The target was an HPr family phosphocarrier protein from Clostridium, and the binder was a nanobody, numbered here sequentially along its chain rather than by an antibody scheme.

Target sequence: MIQNYVKINNKTGIHAIPATMITKVAREFEARISMFKSTDYCNACVSTDILSMNLVHGDELLLVAEGYDELQAIEEMKKLIESDFGI

Starting nanobody: QVQLQESGGGLVQAGGSLRLSCATSTHLSGLIFVAWFRQAPGKEREFVAVLFPLTGRTDYANSVKNRFTISRDNAKNTVYLQMNSLKPEDTAVYYCAALLLEDIYSPNGQFDNWGQGTQVTVSS

Predicted structure:
């Protein structure tokens, strides 16, 4: 299991398009990936769970990954989540 | 599963301080987080503070920021809540809760690891 911090840099936060992009990348890994804002958390493979967290610009999250590819999963998820999602 | 035991509650004057303890039955590094919640009479249980033992990250409800501090002692498997500048609205039963790795993908997204609670009463 590995954990790392990410910050939402996208000015519009995590709406349906970023949430879908997150789930697509998360599903490429064998590791189980979750995201925490305080005690609220979601499965990164489920876009409706991500949307229910109401993530906005400037929010900081803890990424948690557990599996044989957990290092690669954290690296790619952090890169995506801290991006502007090409929008 | 983990067993949690709160202690340190009591009666205190407004402006005073208390320190709550949450003893855990397992090493803190086996937990995703340990958190404090509180419930006042007639109100829903509300988040107070959280600690992530592996990273040391903490977070707080806005109503307690700069007054409360969550901390830990890994050797004692204990998490603390230092409560300063207490107000009558801080009166509640305080619960500690923990999330285990195996709980992360619970179907309802809830965690079952709660202490029995400790009463904090702040007189005006």
């Amino acid at each position: 299991m590995i954990q790392n911090y990410v910050k939402i840099n996208n000015k519009t936060g995590i709406h349906a398009i970023p949430a879908t992009m997150i789930t697509k990348v998360a599903r490429e890994f064998e590791a189980r990936i979750s995201m925490f804002k305080s005690t609220d958390y979601c499965n990164a493979c489920v876009s409706t769970d991500i949307l229910s967290m109401n993530l906005v610009h400037g929010d900081e999250l803890l990424l948690v990954a557990e599996g044989y590819d957990e290092l690669q999963a954290i690296e790619e998820m952090k890169k995506l989540i801290e991006s502007d999602f090409g929008i | 599963q983990v067993q949690l035991q709160e202690s340190g509650g009591g009666l205190v004057q407004a402006g005073g301080s208390l320190r709550l303890s949450c003893a855990t039955s397992t090493h803190l590094s086996g937990l995703i987080f340990v958190a404090w919640f509180r419930q006042a009479p007639g109100k829903e249980r509300e988040f107070v503070a959280v600690l992530f033992p592996l990273t040391g990250r903490t977070d707080y409800a806005n109503s307690v920021k700069n007054r409360f501090t969550i901390s830990r002692d890994n050797a004692k498997n204990t998490v603390y809540l230092q409560m300063n500048s207490l107000k009558p609205e801080d009166t509640a039963v305080y619960y500690c809760a923990a999330l285990l790795l195996e709980d992360i993908y619970s179907p309802n997204g809830q965690f079952d690891n709660w202490g029995q609670g400790t009463q904090v009463t702040v007189s005006s």

The site lay mainly on the target's β-strands, where Phe36, Tyr41 and Leu62 offered greasy surface near a polar loop bearing Ser38 and Thr39. All three of the nanobody's complementarity-determining regions (CDRs) touched the target, as did framework residues Phe37 and Phe47. Every structure and outcome below was computed, and none was measured in a laboratory.

## Step 1: Tyr105His

Binder Tyr105, in CDR3, lay against target Arg32 and hydrogen-bonded to the backbone of that residue and target Ile33. The Tyr105His mutation was predicted to spare affinity, and the working design was retained. Histidine still touched and hydrogen-bonded to target Arg32, so one polar ring apparently stood in for another.

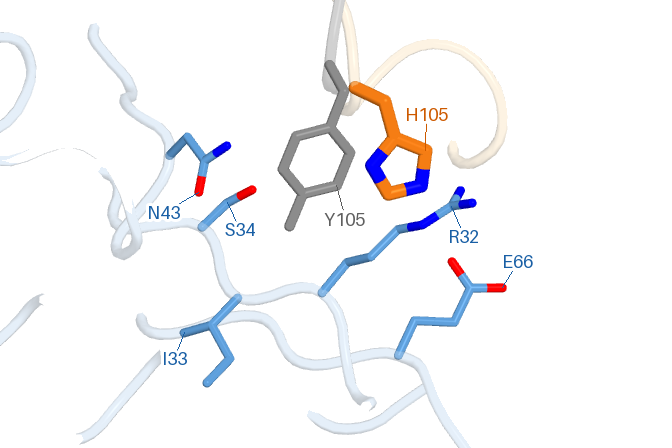
Tyr105His beside target Arg32, Ile33 and Ser34, with the old side chain gray, the new one orange and target residues blue. Dashes in these pictures mark polar contacts in a single prediction; the text goes by what most predictions agree on, which may be fewer bonds.

## Step 2: Asp59Leu

In CDR2, binder Asp59 hydrogen-bonded to target Ser38. Asp59Leu was expected to lower affinity sharply and was discarded. No reliable bound arrangement emerged. Leucine cannot accept a hydrogen bond through its side chain, which probably deprived the serine of a useful partner.

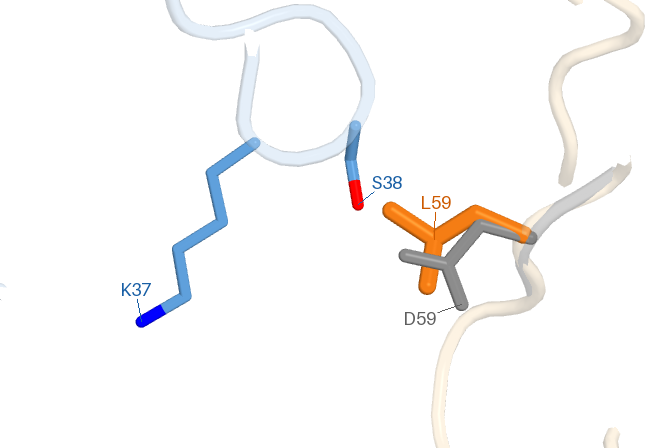
Asp59Leu, laid onto the earlier design's pose, near target Lys37 and Ser38.

## Step 3: Gly109Lys

Binder Gly109, in CDR3, made a backbone hydrogen bond to target Tyr41. With Gly109Lys, the binder was predicted to bind about as well as before, so glycine stayed. Lysine kept that bond, added contact with the tyrosine and formed a salt bridge with target Asp49, while binder Tyr105 lost one backbone partner. An exposed ion pair may barely repay the cost of shedding water.

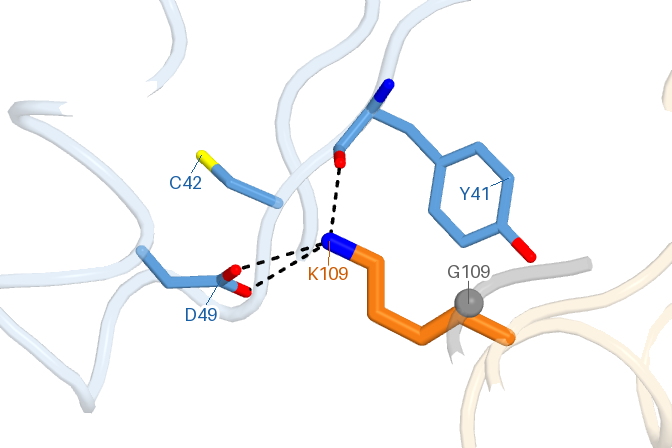
Gly109Lys beside target Tyr41, Cys42 and Asp49.

## Step 4: Phe52His, Tyr105Phe and Gln110Ser

Binder Phe52, in CDR2, rested on target Phe36 and Leu62. In CDR3, Tyr105 bonded to the target backbone and Gln110 grazed target Tyr41. With all three substitutions, predicted recognition deteriorated, and the set was dropped. His52 reached only Leu62, Phe105 kept packing but lacked the hydrogen bonds, and Ser110 remained marginal. Either loss could have contributed.

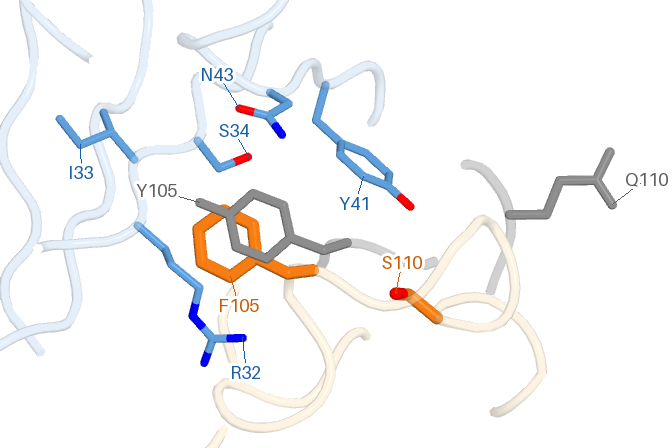
Tyr105Phe and Gln110Ser with target Arg32, Ile33 and Tyr41.

## Step 5: Tyr105Trp

Binder Tyr105, still lying on target Arg32, was next exchanged for the largest aromatic residue. The Tyr105Trp variant showed essentially unchanged predicted binding and was not adopted. Tryptophan covered target Arg32, Ile33 and Ser34 without the tyrosine's hydrogen bonds, suggesting that broader packing roughly offset their loss.

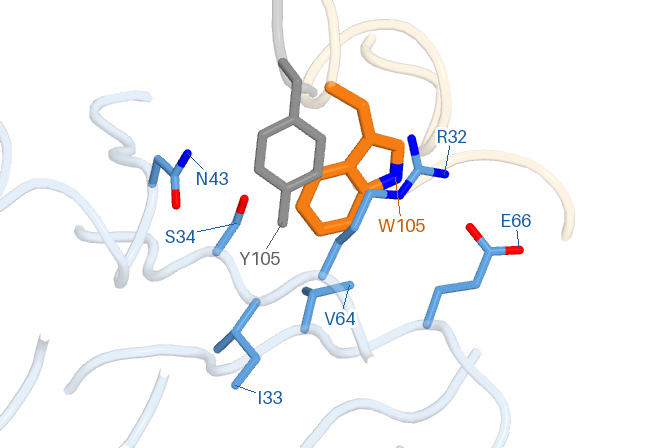
Tyr105Trp against target Arg32, Ile33 and Ser34.

## Step 6: Phe33Val, Phe52Val and Ile104Asp

Binder Phe33 (CDR1), Phe52 and Ile104 (CDR3) all touched target Phe36, with the two rings also reaching target Thr39 and Leu62, respectively. Together, the three substitutions severely compromised predicted affinity and were rejected. The variant could not be placed with confidence. Shrinking two rings and introducing a charge probably dismantled the hydrophobic cover over Phe36.

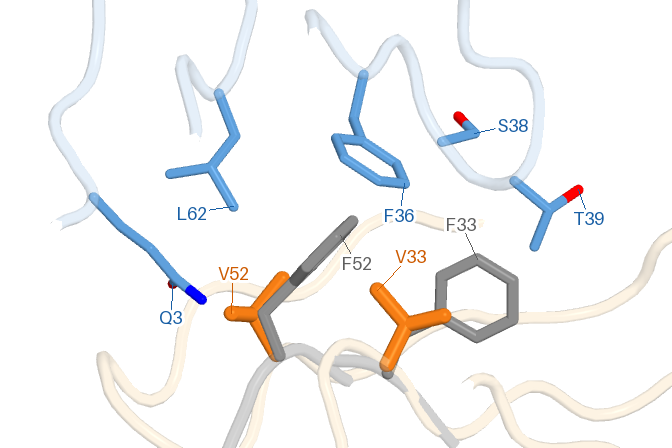
Phe33Val and Phe52Val, laid onto the earlier design's pose, around target Phe36, Thr39 and Leu62.

## Step 7: Phe52Ile

Binder Phe52, the ring on target Phe36 and Leu62, was now changed alone. Phe52Ile was expected to lower affinity greatly, so phenylalanine remained. The docking geometry was again uncertain. Because isoleucine is also hydrophobic, the ring's size and flat shape seemed to matter, consistent with the histidine and valine variants.

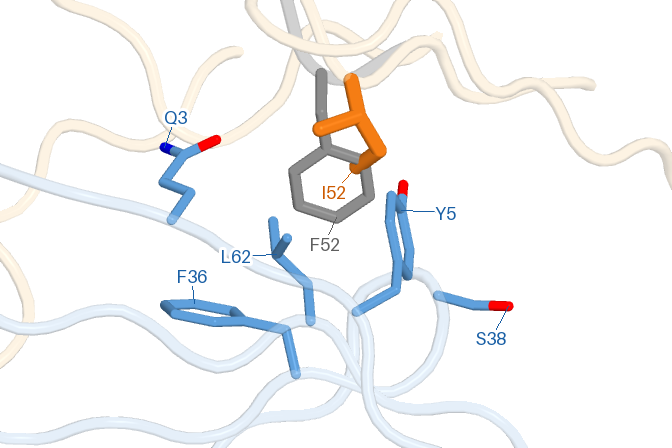
Phe52Ile near target Phe36, Ser38 and Leu62.

## Step 8: Leu54Thr, Asn108Arg and Gly109Asn

Binder Leu54, in CDR2, touched target Gln3. In CDR3, Asn108 had no lasting contact and Gly109 bonded to target Tyr41. With these three substitutions, the binder ended up binding better in the prediction, and this became the working design.

Thr54 still touched Gln3. Arg108 formed a salt bridge with target Asp40 and reached Cys42, Asp49 and Ser52, while Asn109 hydrogen-bonded to Asp40 and the Tyr41 backbone. Binder Ile104 shifted from target Phe36 to Arg32. A positive charge and hydrogen-bond donors plausibly suited this acidic patch, although no substitution could be credited individually.

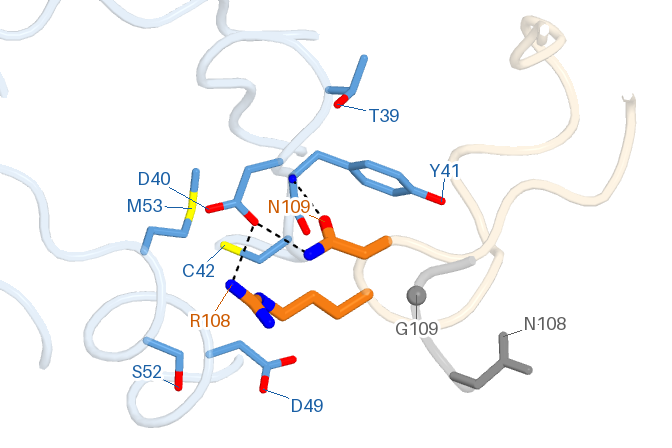
Asn108Arg and Gly109Asn near target Asp40, Tyr41 and Asp49, with the old binder laid onto the new pose.

## Step 9: Val50Leu

Binder Val50, in CDR2, sat against target Ser38 and Thr39. Once Val50Leu was made, predicted recognition deteriorated markedly, and valine was kept. Leucine touched the same pair, but binder Asn109 lost its backbone-to-backbone bond with target Tyr41, and binder Ile104 left target Arg32. The longer side chain may have nudged the partners out of register.

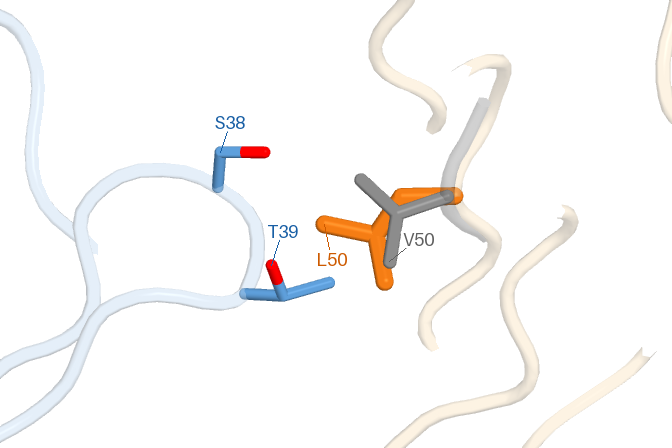
Val50Leu against target Ser38 and Thr39.

## Step 10: Ile104Val and Tyr105Phe

Binder Ile104 and Tyr105 both leaned on target Arg32, the former also bonding to it through its backbone. The doubly substituted variant showed better predicted binding and replaced the working design. Val104 packed against target Phe36 and Tyr41, and Phe105 against target Arg32, Ile33 and Asn43, although binder Arg108 lost its salt bridge. Improved hydrophobic fit was a plausible cause. Tyr105 had already lost its hydrogen bonds, so removing the hydroxyl may have cost less than in step 4.

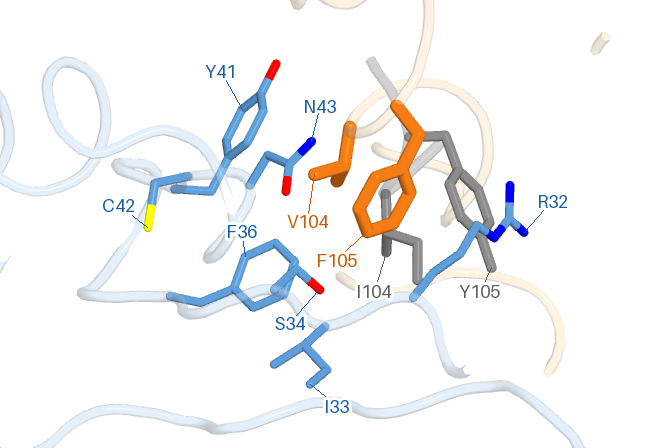
Ile104Val and Tyr105Phe near target Arg32, Phe36 and Tyr41, with the old binder laid onto the new pose.

## Step 11: Leu101Phe and Phe105Ile

In CDR3, binder Leu101 touched target Glu66, while Phe105 spanned target Arg32, Ile33 and Asn43. The paired substitutions badly compromised predicted affinity and were set aside. Phe101 added target Met1 and the binder's Arg108 salt bridge returned, but Ile105 held only Arg32, and binder Val104 lost target Tyr41. Removing the flat ring at 105 may have been costly, though added bulk at 101 could not be excluded.

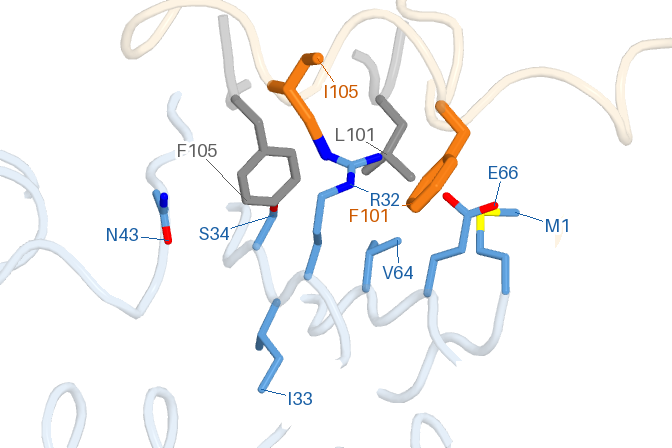
Leu101Phe and Phe105Ile near target Met1, Arg32 and Glu66.

## Step 12: Phe33Glu, Thr54Ser and Val104Gln

Binder Phe33 contacted target Phe36 and Thr39, Thr54 met target Gln3, and Val104 touched target Phe36 and Tyr41. These substitutions were expected to lower affinity drastically and were not carried forward. No dependable complex was found. As in step 6, polar replacements around target Phe36 were the likely, though unisolated, cause.

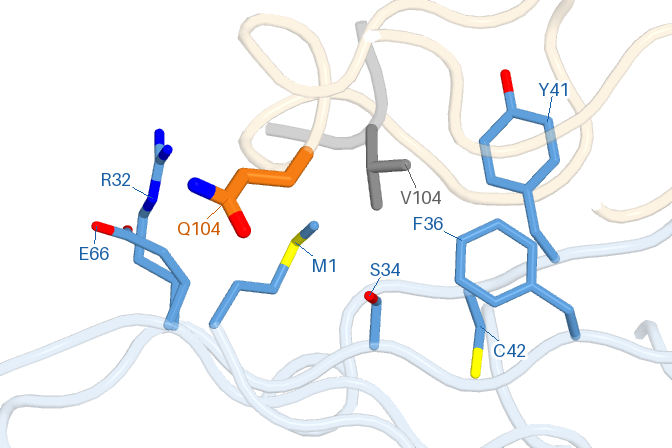
Val104Gln, laid onto the earlier design's pose, near target Ser34, Phe36 and Tyr41.

## Step 13: Ile32Phe

Binder Ile32, in CDR1, touched target Met1 and Phe36. As for Ile32Phe, the binder was predicted to bind better, and the substitution entered the working design. The ring contacted target Phe36, Leu62 and Val64, probably filling that hydrophobic patch more completely. Elsewhere, binder Phe105 gained target Met1 and Val64, and binder Val104 made a backbone hydrogen bond to target Ser34, while CDR2 gave up some packing, including that of Phe52 on Phe36.

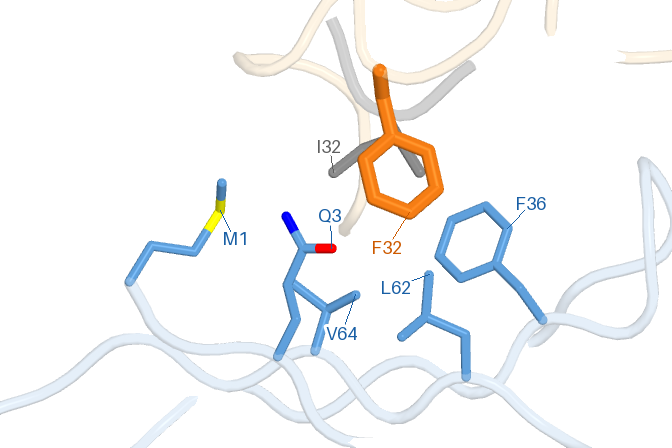
Ile32Phe among target Phe36, Leu62 and Val64.

## Step 14: Phe105Trp

Binder Phe105 now lay among target Met1, Arg32, Ile33, Ser34, Val64, Ala65 and Glu66. With Phe105Trp, recognition was predicted to deteriorate, so phenylalanine stayed. Tryptophan touched the same residues, leaving the decline unexplained by contacts. Its bulk, tolerated in step 5, may have fitted less well in these closer surroundings.

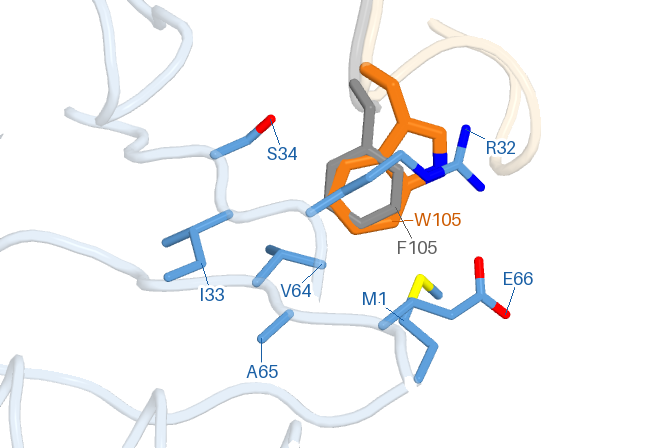
Phe105Trp surrounded by target Met1, Arg32, Ser34, Val64 and Glu66.

## Step 15: Thr55Pro

Binder Thr55, in CDR2, hydrogen-bonded to target Tyr5. The Thr55Pro variant showed about the same predicted binding, and the working design stood. Proline made no persistent contact, suggesting that this peripheral bond contributed little.

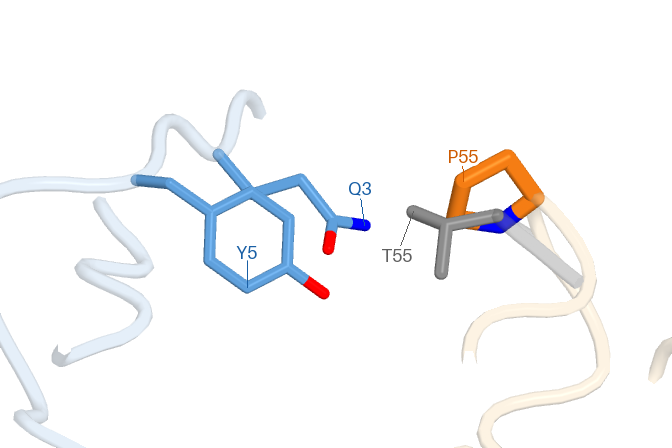
Thr55Pro near target Gln3 and Tyr5.

## Step 16: Asp59Leu and Arg108Ala

Binder Asp59 still bonded to target Ser38, while Arg108 again paired with target Asp40 and touched Cys42, Asp49 and Ser52. The double mutation was predicted to compromise affinity heavily and was rejected. Leu59 merely rested on Ser38, Ala108 lost touch with the target, and binder Asn109 released Asp40. Both polar attachments thus weakened, but Asp59Leu had been damaging alone, so the arginine's share remained uncertain.

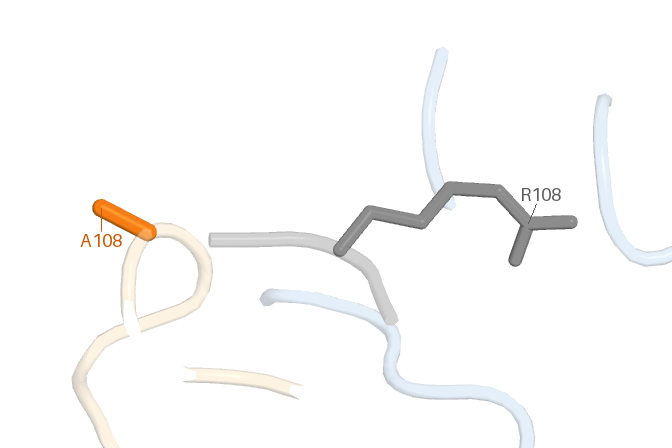
Arg108Ala, with the old binder laid onto the new pose and no target residue close enough to be drawn.

## What the target favored

The best design came from step 13 and carried Ile32Phe, Leu54Thr, Ile104Val, Tyr105Phe, Asn108Arg and Gly109Asn. Its interface was confidently modelled, and its predicted binding far exceeded that of the starting nanobody.

Final nanobody: QVQLQESGGGLVQAGGSLRLSCATSTHLSGLFFVAWFRQAPGKEREFVAVLFPTTGRTDYANSVKNRFTISRDNAKNTVYLQMNSLKPEDTAVYYCAALLLEDVFSPRNQFDNWGQGTQVTVSS

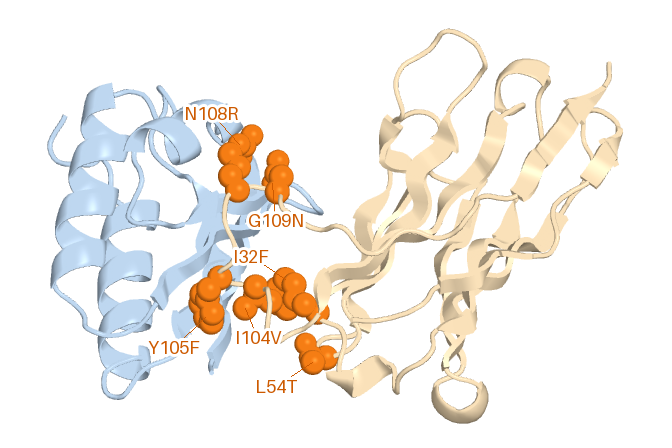
The final complex, with the target pale blue, the binder pale orange and side chains that differ from the start as orange spheres.

The predictions favored a hydrophobic center over target Phe36, Leu62 and Val64, built from phenylalanines at binder positions 32, 33 and 52 and a small nonpolar residue at 104, with another phenylalanine at 105 along the neighboring strands. At the target's Ser38 loop, they favored a compact valine at binder position 50 and a hydrogen-bond acceptor, aspartate, at 59. Near target Asp40 and Tyr41, they favored binder Arg108 and Asn109, although the support for these, as for positions 33 and 104, came from combined substitutions.

They disfavored losing the ring at binder position 52, lengthening 50, making 59 hydrophobic, enlarging 105 once it was closely surrounded, and combinations that placed polar side chains against target Phe36. Position 55 appeared permissive, and an extra salt bridge alone brought no predicted gain.